# Reshaping a minibinder against a Prunus Rx N-terminal domain

The surface this binder covers is a long, mostly helical face of an Rx N-terminal domain-containing protein from Prunus. It is rich in hydrophobic side chains, with lysines, arginine and a short loop among them. The binder is a 79-residue minibinder that lays two helices along it.

Target sequence: MRAIVETGRLETSEACLQQVLLQKEELQDEVDQMLTALTTAKEDIDKANMDVGLEIWQEKLRMIRLDKICVDTRHFVEKIKTLLDLLV

Starting binder: SDEIIKIDEEILEILEKWADEAEELNESTDEVAEKIEEGELSKEEAKEELSELIDEFISLLKDYPKEIDEKLDEVKEKI

Here is the predicted structure of the unmutated complex.
Amino acid sequence: MRAIVETGRLETSEACLQQVLLQKEELQDEVDQMLTALTTAKEDIDKANMDVGLEIWQEKLRMIRLDKICVDTRHFVEKIKTLLDLLV
Amino acid sequence: SDEIIKIDEEILEILEKWADEAEELNESTDEVAEKIEEGELSKEEAKEELSELIDEFISLLKDYPKEIDEKLDEVKEKI
């Protein structure tokens, strides 16, 4: 009985780990896209030697979509917490 | 095993720190946006504050996924 239950738990842990790894890889693709967008925005801001109005600076902040990055990060955290509960 | 449970708890702690820091940076972003909208920042000040926020977000998006990968590698080695 103990050996059968222990084997069942181990197989479930491996299946849960594979699910977490797949979710992490999908999220890493999103993180990489956000890093590219942030790097591009940083270059655009650093190159702005211009006397452009502050409204243009506000638009660049919106185009970076920092609020979206925070929401996406929080969604990733919630997904991982759910999958890790199955691991335990 | 007890080792996997402990690593799982460490991953949850990392995720919590990540979410907390992302929220703090989002609040800082709102503050910079408000200063720009109210005209409180010169063009050079706005550029500097936006650049700093971007650098902090880049660091956050690089560092926490790496910490999680390290913990997942530990789980993989123990199963």
């Amino acid at each position: 009985m103990r050996a059968i239950v222990e084997t069942g738990r181990l197989e479930t842990s491996e299946a849960c780990l594979q699910q977490v790894l797949l979710q992490k890889e999908e999220l890493q693709d999103e993180v990489d896209q956000m890093l590219t967008a942030l790097t591009t925005a940083k270059e655009d801001i650093d190159k702005a030697n211009m006397d452009v109005g502050l409204e243009i600076w506000q638009e660049k902040l919106r185009m970076i979509r920092l609020d979206k990055i925070c929401v996406d990060t929080r969604h990733f955290v919630e997904k991982i917490k759910t999958l890790l509960d199955l691991l335990v | 095993s007890d080792e996997i449970i402990k690593i799982d708890e460490e991953i949850l702690e990392i995720l919590e720190k990540w979410a907390d820091e992302a929220e703090e940076l989002n609040e800082s972003t709102d503050e910079v946006a408000e200063k720009i909208e109210e005209g409180e920042l010169s063009k050079e000040e706005a550029k500097e504050e936006l650049s700093e926020l971007i650098d902090e977000f880049i660091s956050l998006l690089k560092d926490y996924p790496k910490e999680i990968d390290e913990k997942l590698d530990e789980v993989k080695e123990k199963i």

Every structure and binding verdict here comes from computation, not experiment. Each step makes one or more swaps in the binder and is compared with the best design so far.

## Step 1: L15F, I54L and K76R

The binder's Leu15 rests on target Phe76, Val77 and Ile80, its Ile54 on Leu38, Ala41, Lys42 and Ile64, and its Lys76 on Leu17. The variant is a far poorer predicted binder, with no reliable placement on the target. Two hydrophobic contacts change shape at once, so blame cannot be assigned.

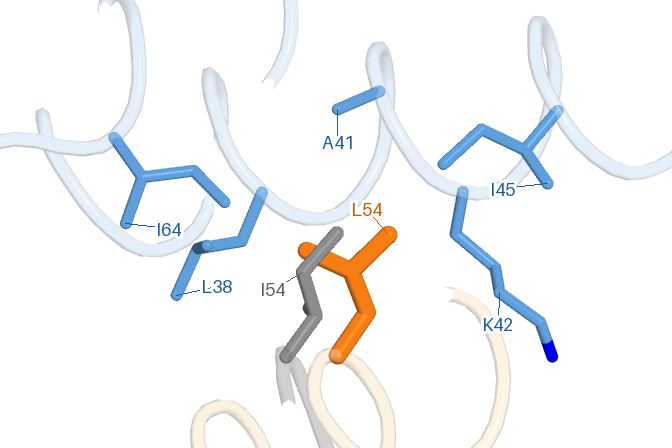
I54L near target Leu38, Ala41 and Lys42, with the old side chain gray, the new one orange and target residues blue. Each close-up shows one of several predicted models, with close polar atoms joined by dashes; the text follows the consensus of the predictions, so the two can differ.

## Step 2: I54F and D55Y

Beside Ile54, the binder's Asp55 forms a salt bridge with target Lys42. Making both positions aromatic is expected to reduce affinity sharply, and no dependable complex emerges. Crowding near target Leu38, loss of the charge pair, or both could be responsible.

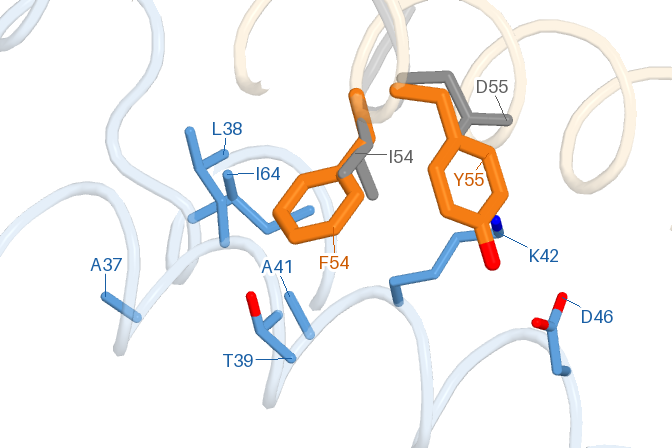
I54F and D55Y laid onto the earlier pose, near target Leu38, Ala41 and Lys42.

## Step 3: L15Q and E37T

Binder Leu15 sits in its hydrophobic patch, whereas Glu37 only grazes target Gln58. The calculation strongly disfavors this pair and leaves the pose uncertain. A polar amide against target Phe76, Val77 and Ile80 is the likelier problem, though it is not tested alone.

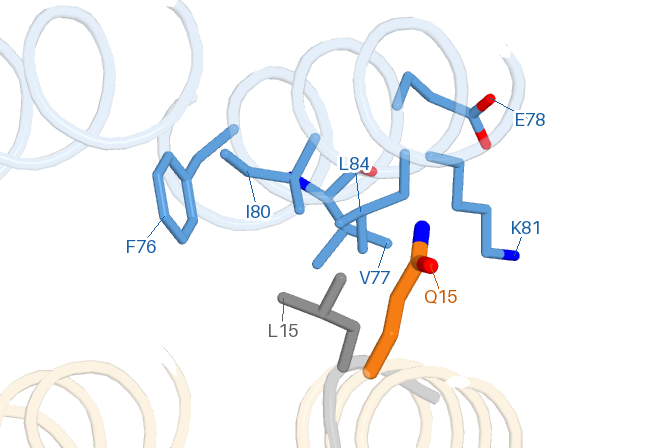
L15Q laid onto the earlier pose, near target Phe76, Val77 and Ile80.

## Step 4: D69E

The binder's Asp69, on the second helix, pairs with target Lys24. Lengthening it to glutamate is predicted to diminish binding, and the model no longer places the binder with confidence. Since the charge is preserved, the original contact does not explain the loss.

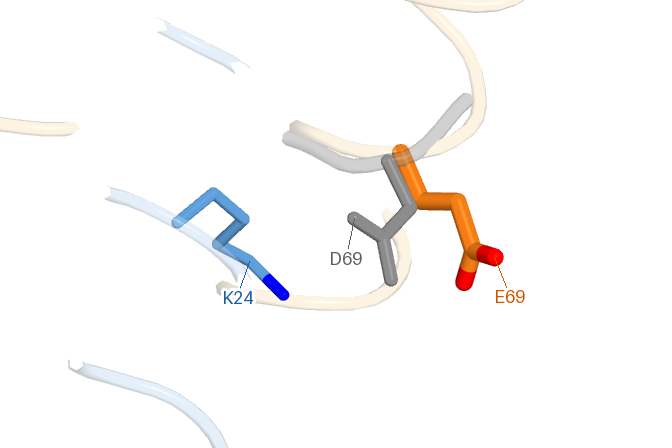
D69E laid onto the earlier pose, beside target Lys24.

## Step 5: G39A and L72R

Gly39, in the binder's loop, has no lasting target contact, while Leu72 lies against target Val20, Leu21 and Lys24. Together the swaps are expected to hurt badly, and no trustworthy pose remains. Arginine would bring positive charge to a greasy patch beside a lysine, although alanine might also strain the turn.

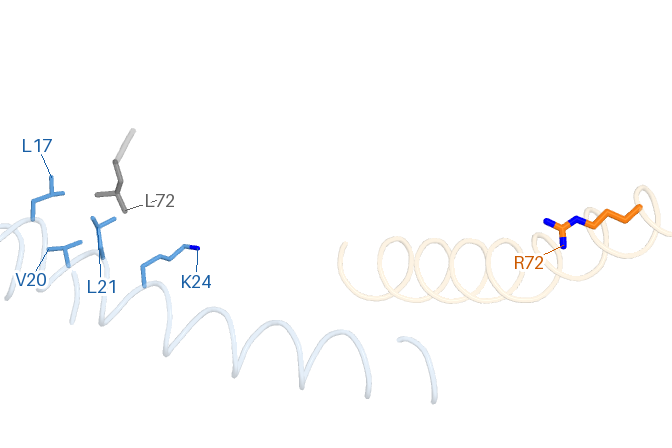
L72R laid onto the earlier pose, near target Val20, Leu21 and Lys24.

## Step 6: L15I

Here binder Leu15, against target Phe76, Val77 and Ile80, changes alone. The result is a much poorer predicted binder whose position is unresolved. Isoleucine is about as hydrophobic as leucine but branches next to the backbone, which suggests that shape matters here.

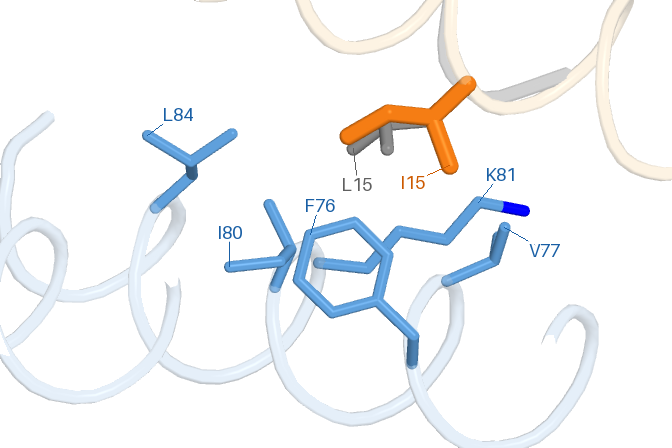
L15I laid onto the earlier pose, near target Phe76, Val77 and Ile80.

## Step 7: I68T

Binder Ile68 leans on target Lys24. Threonine in its place is heavily disfavored by the calculation, which finds no convincing complex. A lysine's stem is hydrocarbon, and the smaller, more polar threonine probably covers it less well.

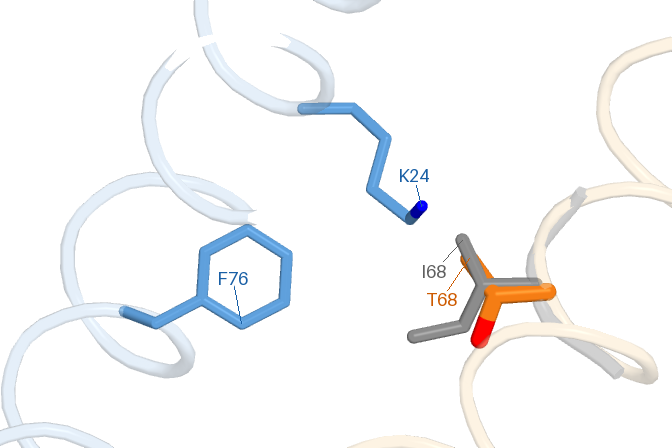
I68T laid onto the earlier pose, near target Lys24 and Phe76.

## Step 8: W18V and L61P

The binder's Trp18 touches target Leu27, Thr73 and Phe76, and its Leu61 touches Val31, Met34, Leu35 and Ile69. These swaps are predicted to diminish binding greatly, leaving no reliable pose. Proline lacks the backbone NH that a helix needs and is an obvious suspect, but valine's share is unknown.

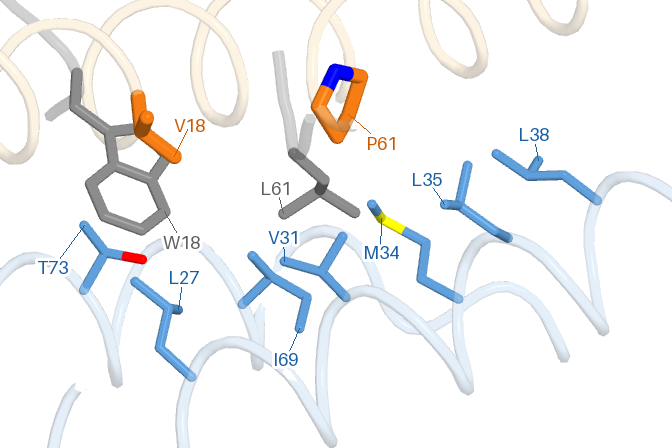
L61P and W18V near target Leu27, Val31, Met34, Leu35 and Thr73.

## Step 9: L15Y

Tyrosine now replaces binder Leu15 against target Phe76, Val77 and Ile80. A large drop in affinity is expected, and the placement is again uncertain. The ring may be too bulky. With phenylalanine, glutamine and isoleucine also appearing in disfavored variants, the site seems to want leucine's particular size, shape and hydrophobicity.

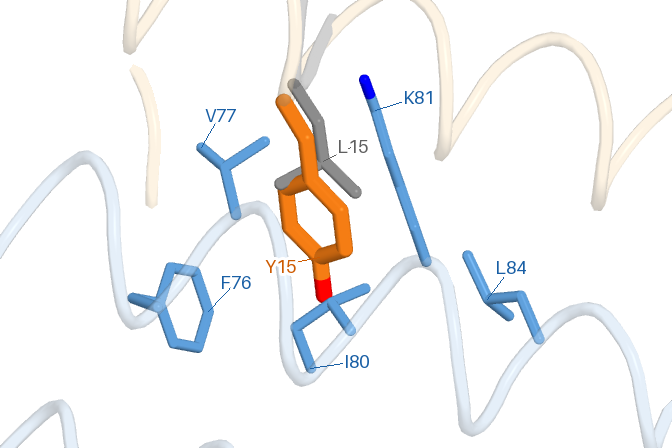
L15Y laid onto the earlier pose, near target Phe76, Val77 and Ile80.

## Step 10: L61I

This step changes only binder Leu61, which nestles among target Val31, Met34, Leu35 and Ile69. The isomer makes a far poorer predicted binder, without a credible pose. Like proline, though more mildly, isoleucine suits a helix less well than leucine, and it may also fit this patch badly.

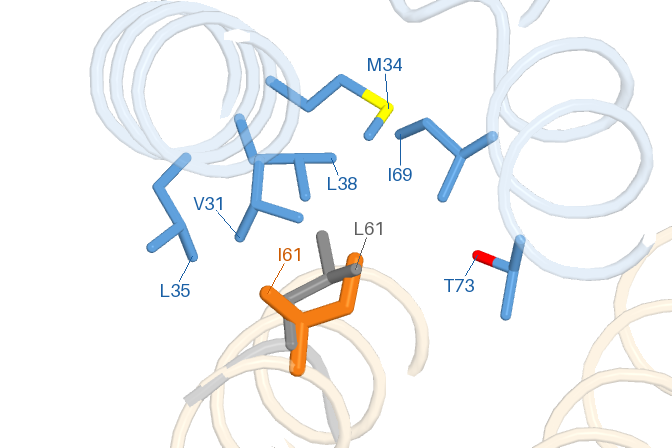
L61I laid onto the earlier pose, near target Val31, Met34, Leu35 and Ile69.

## Step 11: K43F

Binder Lys43 touches Asp51 and Val52 in the target's loop and hydrogen-bonds to the Val52 backbone. Phenylalanine is expected to enhance affinity, and this becomes the best design so far. The ring lies against target Ala48, Asn49, Met50 and Trp57, while binder Lys47 gains a hydrogen bond to the Ala48 backbone. Covering nonpolar surface probably outweighs the lost lysine bond.

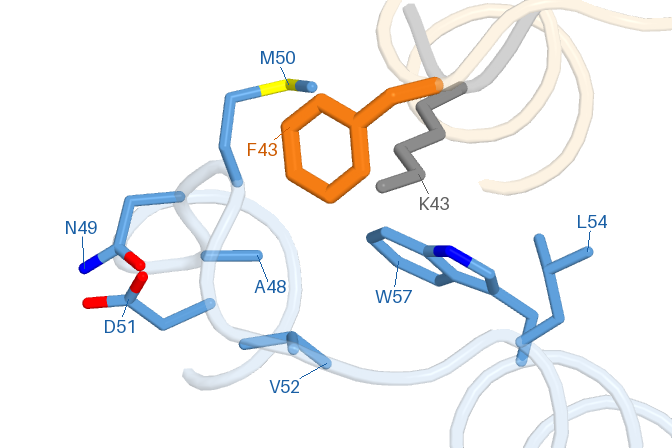
K43F among target Ala48, Asn49, Met50, Val52 and Trp57.

## Step 12: D8V

In the current model, binder Asp8 contacts target Leu84. Valine leaves predicted binding essentially unchanged and is not kept. It reaches target Val20 as well as Leu84, but binder Leu12, Thr29 and Ile36 give up contacts, so gains and losses may cancel.

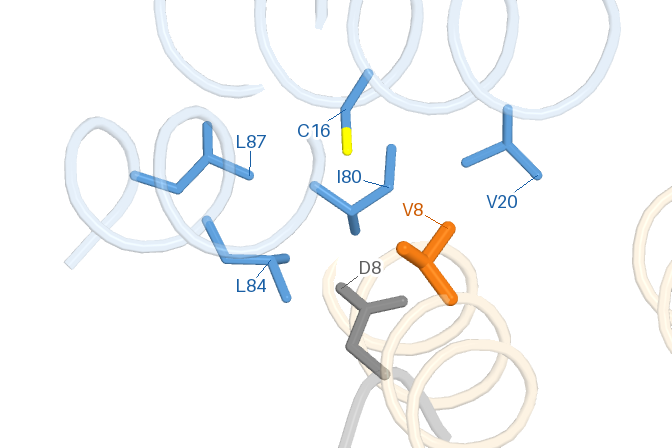
D8V near target Val20 and Leu84.

## Step 13: D8V, N26S and F57I

Binder Asp8 again starts on target Leu84, while Asn26 brushes Leu66 and Asp67, and Phe57 lies on Leu38, Leu66 and Ile69. The trio is favored by the calculation, and all three swaps carry forward.

Val8 meets target Val20 and Leu84, Ser26 settles on Leu66, and Ile57 keeps Leu38 and Leu66. Because D8V alone is neutral, the gain probably needs one or both of the other swaps, whose smaller side chains may let the helices seat better.

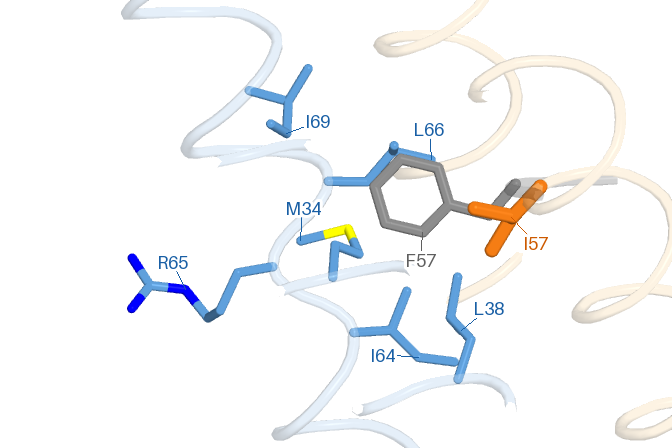
F57I near target Leu38, Leu66 and Ile69.

## Step 14: F43K and I57L

The binder's Phe43 covers the target loop and Trp57, and its Ile57 touches Leu38 and Leu66. The calculation rates the variant about level with the best design so far, which stays. Leu57 keeps the same partners, while Lys43 retains only target Met50. Given step 11, this is surprising: leucine may compensate, or the ring may matter less in this background.

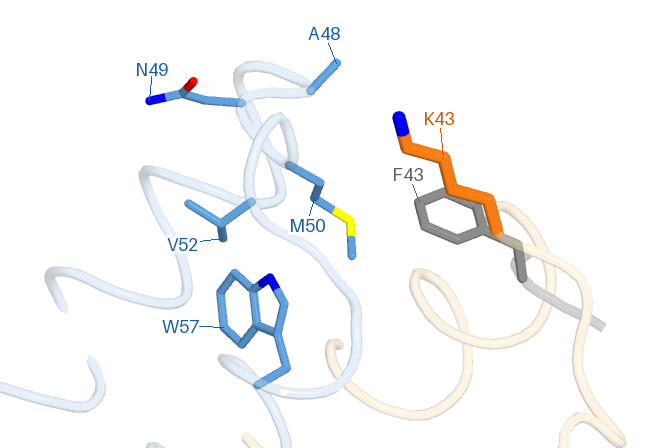
F43K near target Ala48, Asn49, Met50 and Trp57.

## Step 15: E9F, L50K and S51G

Binder Leu50 rests on target Ile45, Trp57 and Leu61. Glu9 only skims target Leu84, as Ser51 does Lys42 and Asp46. Changing all three is expected to hurt.

Phe9 contacts target Leu84, and Gly51 has no steady partner. Lys50 keeps Trp57 and hydrogen-bonds to the target's Leu54 backbone, but leaves Ile45 and Leu61. Lost hydrophobic packing and a helix-loosening glycine are both plausible causes.

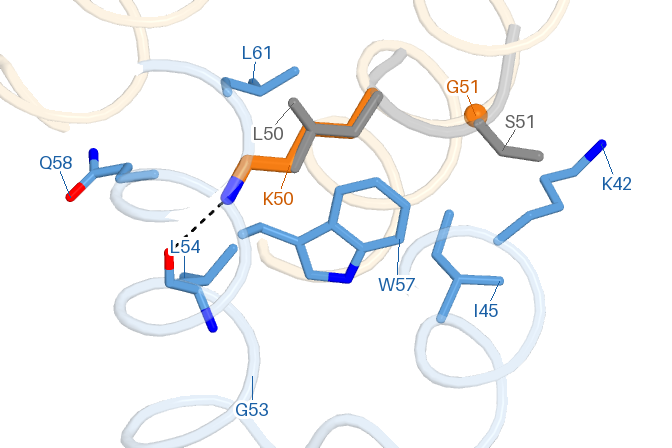
L50K and S51G near target Lys42, Ile45, Leu54, Trp57 and Leu61.

## Step 16: A19S, K47A and Y64N

Binder Ala19 sits on target Thr73 and Arg74. Lys47 touches target Ile45 and Asp46 and hydrogen-bonds to the backbone at Asp46 and Ala48, while Tyr64 has no steady target contact. This combination is a poorer predicted binder.

Ser19 adds hydrogen bonds to target Arg74 and the Cys70 backbone, but Ala47 merely grazes Ile45, and Asn64 finds no partner. Losing the lysine's bonds may cost more than serine supplies.

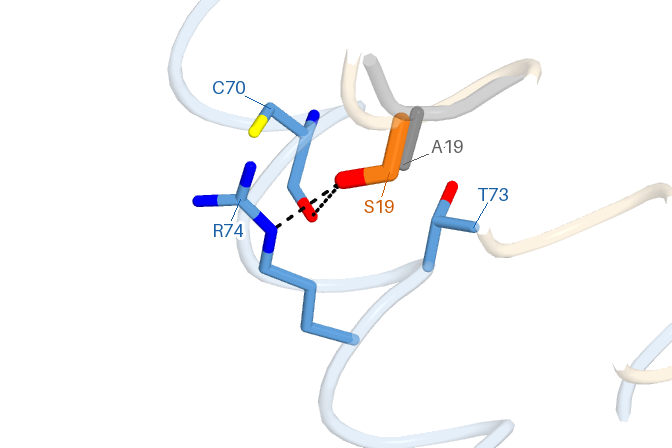
A19S near target Cys70, Thr73 and Arg74.

## Step 17: F43K, K47A and Y64N

Binder Phe43 and Lys47 both hold the region around the target loop, and Tyr64 makes no lasting contact with the target. These swaps are predicted to diminish binding. Lys43 now touches target Leu54, Ala47 touches Met50, and the backbone bonds are gone. K47A and Y64N recur from step 16, so either could be at fault, with Tyr64 perhaps supporting the binder's own fold.

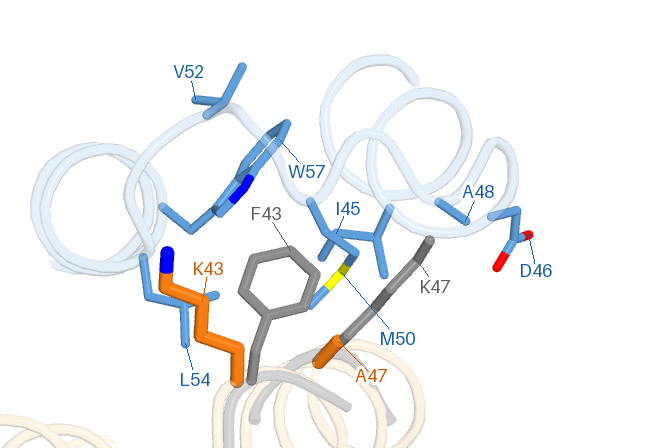
F43K and K47A near target Asp46, Ala48, Met50 and Leu54.

## Step 18: I5V and T29M

The binder's Ile5 contacts target Leu87, and its Thr29 contacts target Leu61. No real change in affinity is expected, and neither swap is kept. Val5 has only a light touch on Leu87 and its neighbors, while Met29 spans Leu61 and Leu66, so a small loss may offset a small gain.

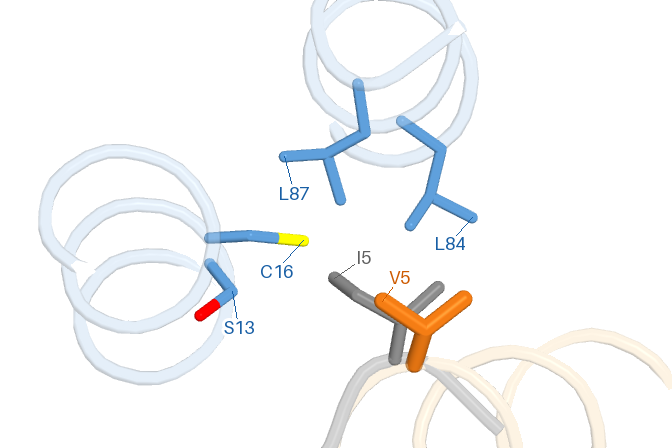
I5V near target Ser13, Leu84 and Leu87.

## Step 19: W18M and D69K

Binder Trp18 now lies on target Leu27, Val31 and Ile69, and Asp69 still pairs with Lys24. The two swaps are predicted to boost binding, and both are kept.

Met18 touches target Thr73, and Lys69 scarcely reaches Lys24. The salt bridge is lost, as are those from binder Asp2 to target Arg9 and Glu16 to Lys81. Meanwhile binder Ile5, Val8 and Glu9 gain contacts with target Val88, Leu83 and Leu84, respectively. Flexible methionine may let the first helix settle differently, but neither swap is tested alone.

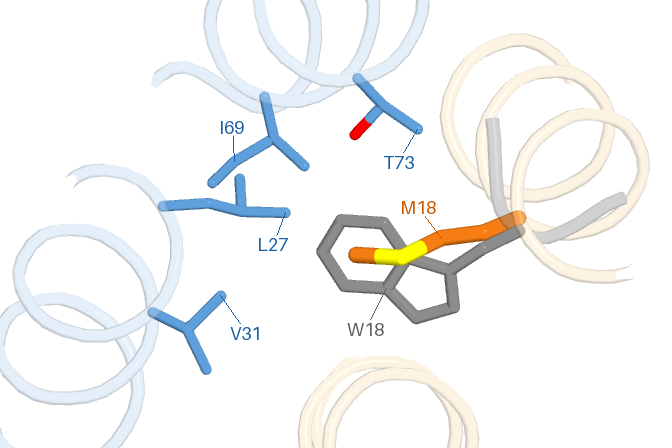
W18M near target Leu27, Val31, Ile69 and Thr73.

## The resulting design

The overall best design comes from step 19 and carries D8V, W18M, N26S, K43F, F57I and D69K. It is a far better predicted binder than the start, with a confidently modelled interface.

Final binder: SDEIIKIVEEILEILEKMADEAEELSESTDEVAEKIEEGELSFEEAKEELSELIDEIISLLKDYPKEIKEKLDEVKEKI

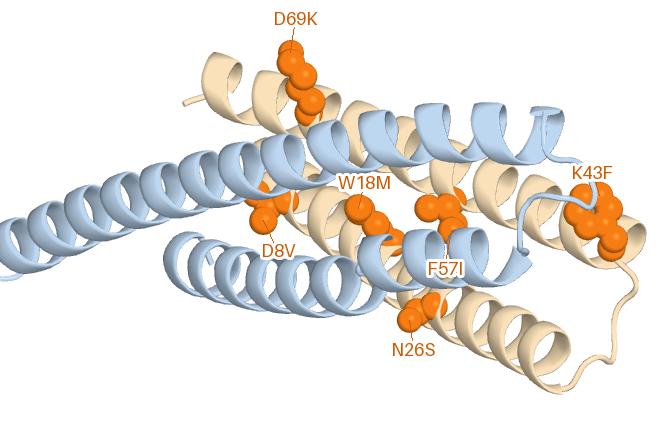
The final complex, with the target pale blue, the binder pale orange and side chains that differ from the start as orange spheres.

## What this target wants from a binder

The predictions favor well-fitted hydrophobic side chains along both helices. The clearest requirements are binder Leu15, against target Phe76, Val77 and Ile80, and binder Leu61, against Val31, Met34 and Leu35. Even isoleucine is disfavored at either position. Binder Ile68, on target Lys24 and Phe76, also appears to need its nonpolar bulk. Leu50, Ile54 and Leu72 look worth keeping, although they change only alongside other swaps.

At the target loop, the calculation favors phenylalanine at binder position 43, with some dependence on background, and probably Lys47 for its backbone hydrogen bonds. Smaller residues at binder positions 18, 26 and 57 are favored within their combinations.

Binder Asp20 and Glu23 pair with target Arg74, and Asp55 with Lys42, but these bridges are not tested alone. The one to target Lys24 seems dispensable, even though glutamate at binder position 69 is disfavored. The predictions argue against polar or charged groups on the hydrophobic patches, aromatic rings at position 15, and probably proline or glycine within the second helix.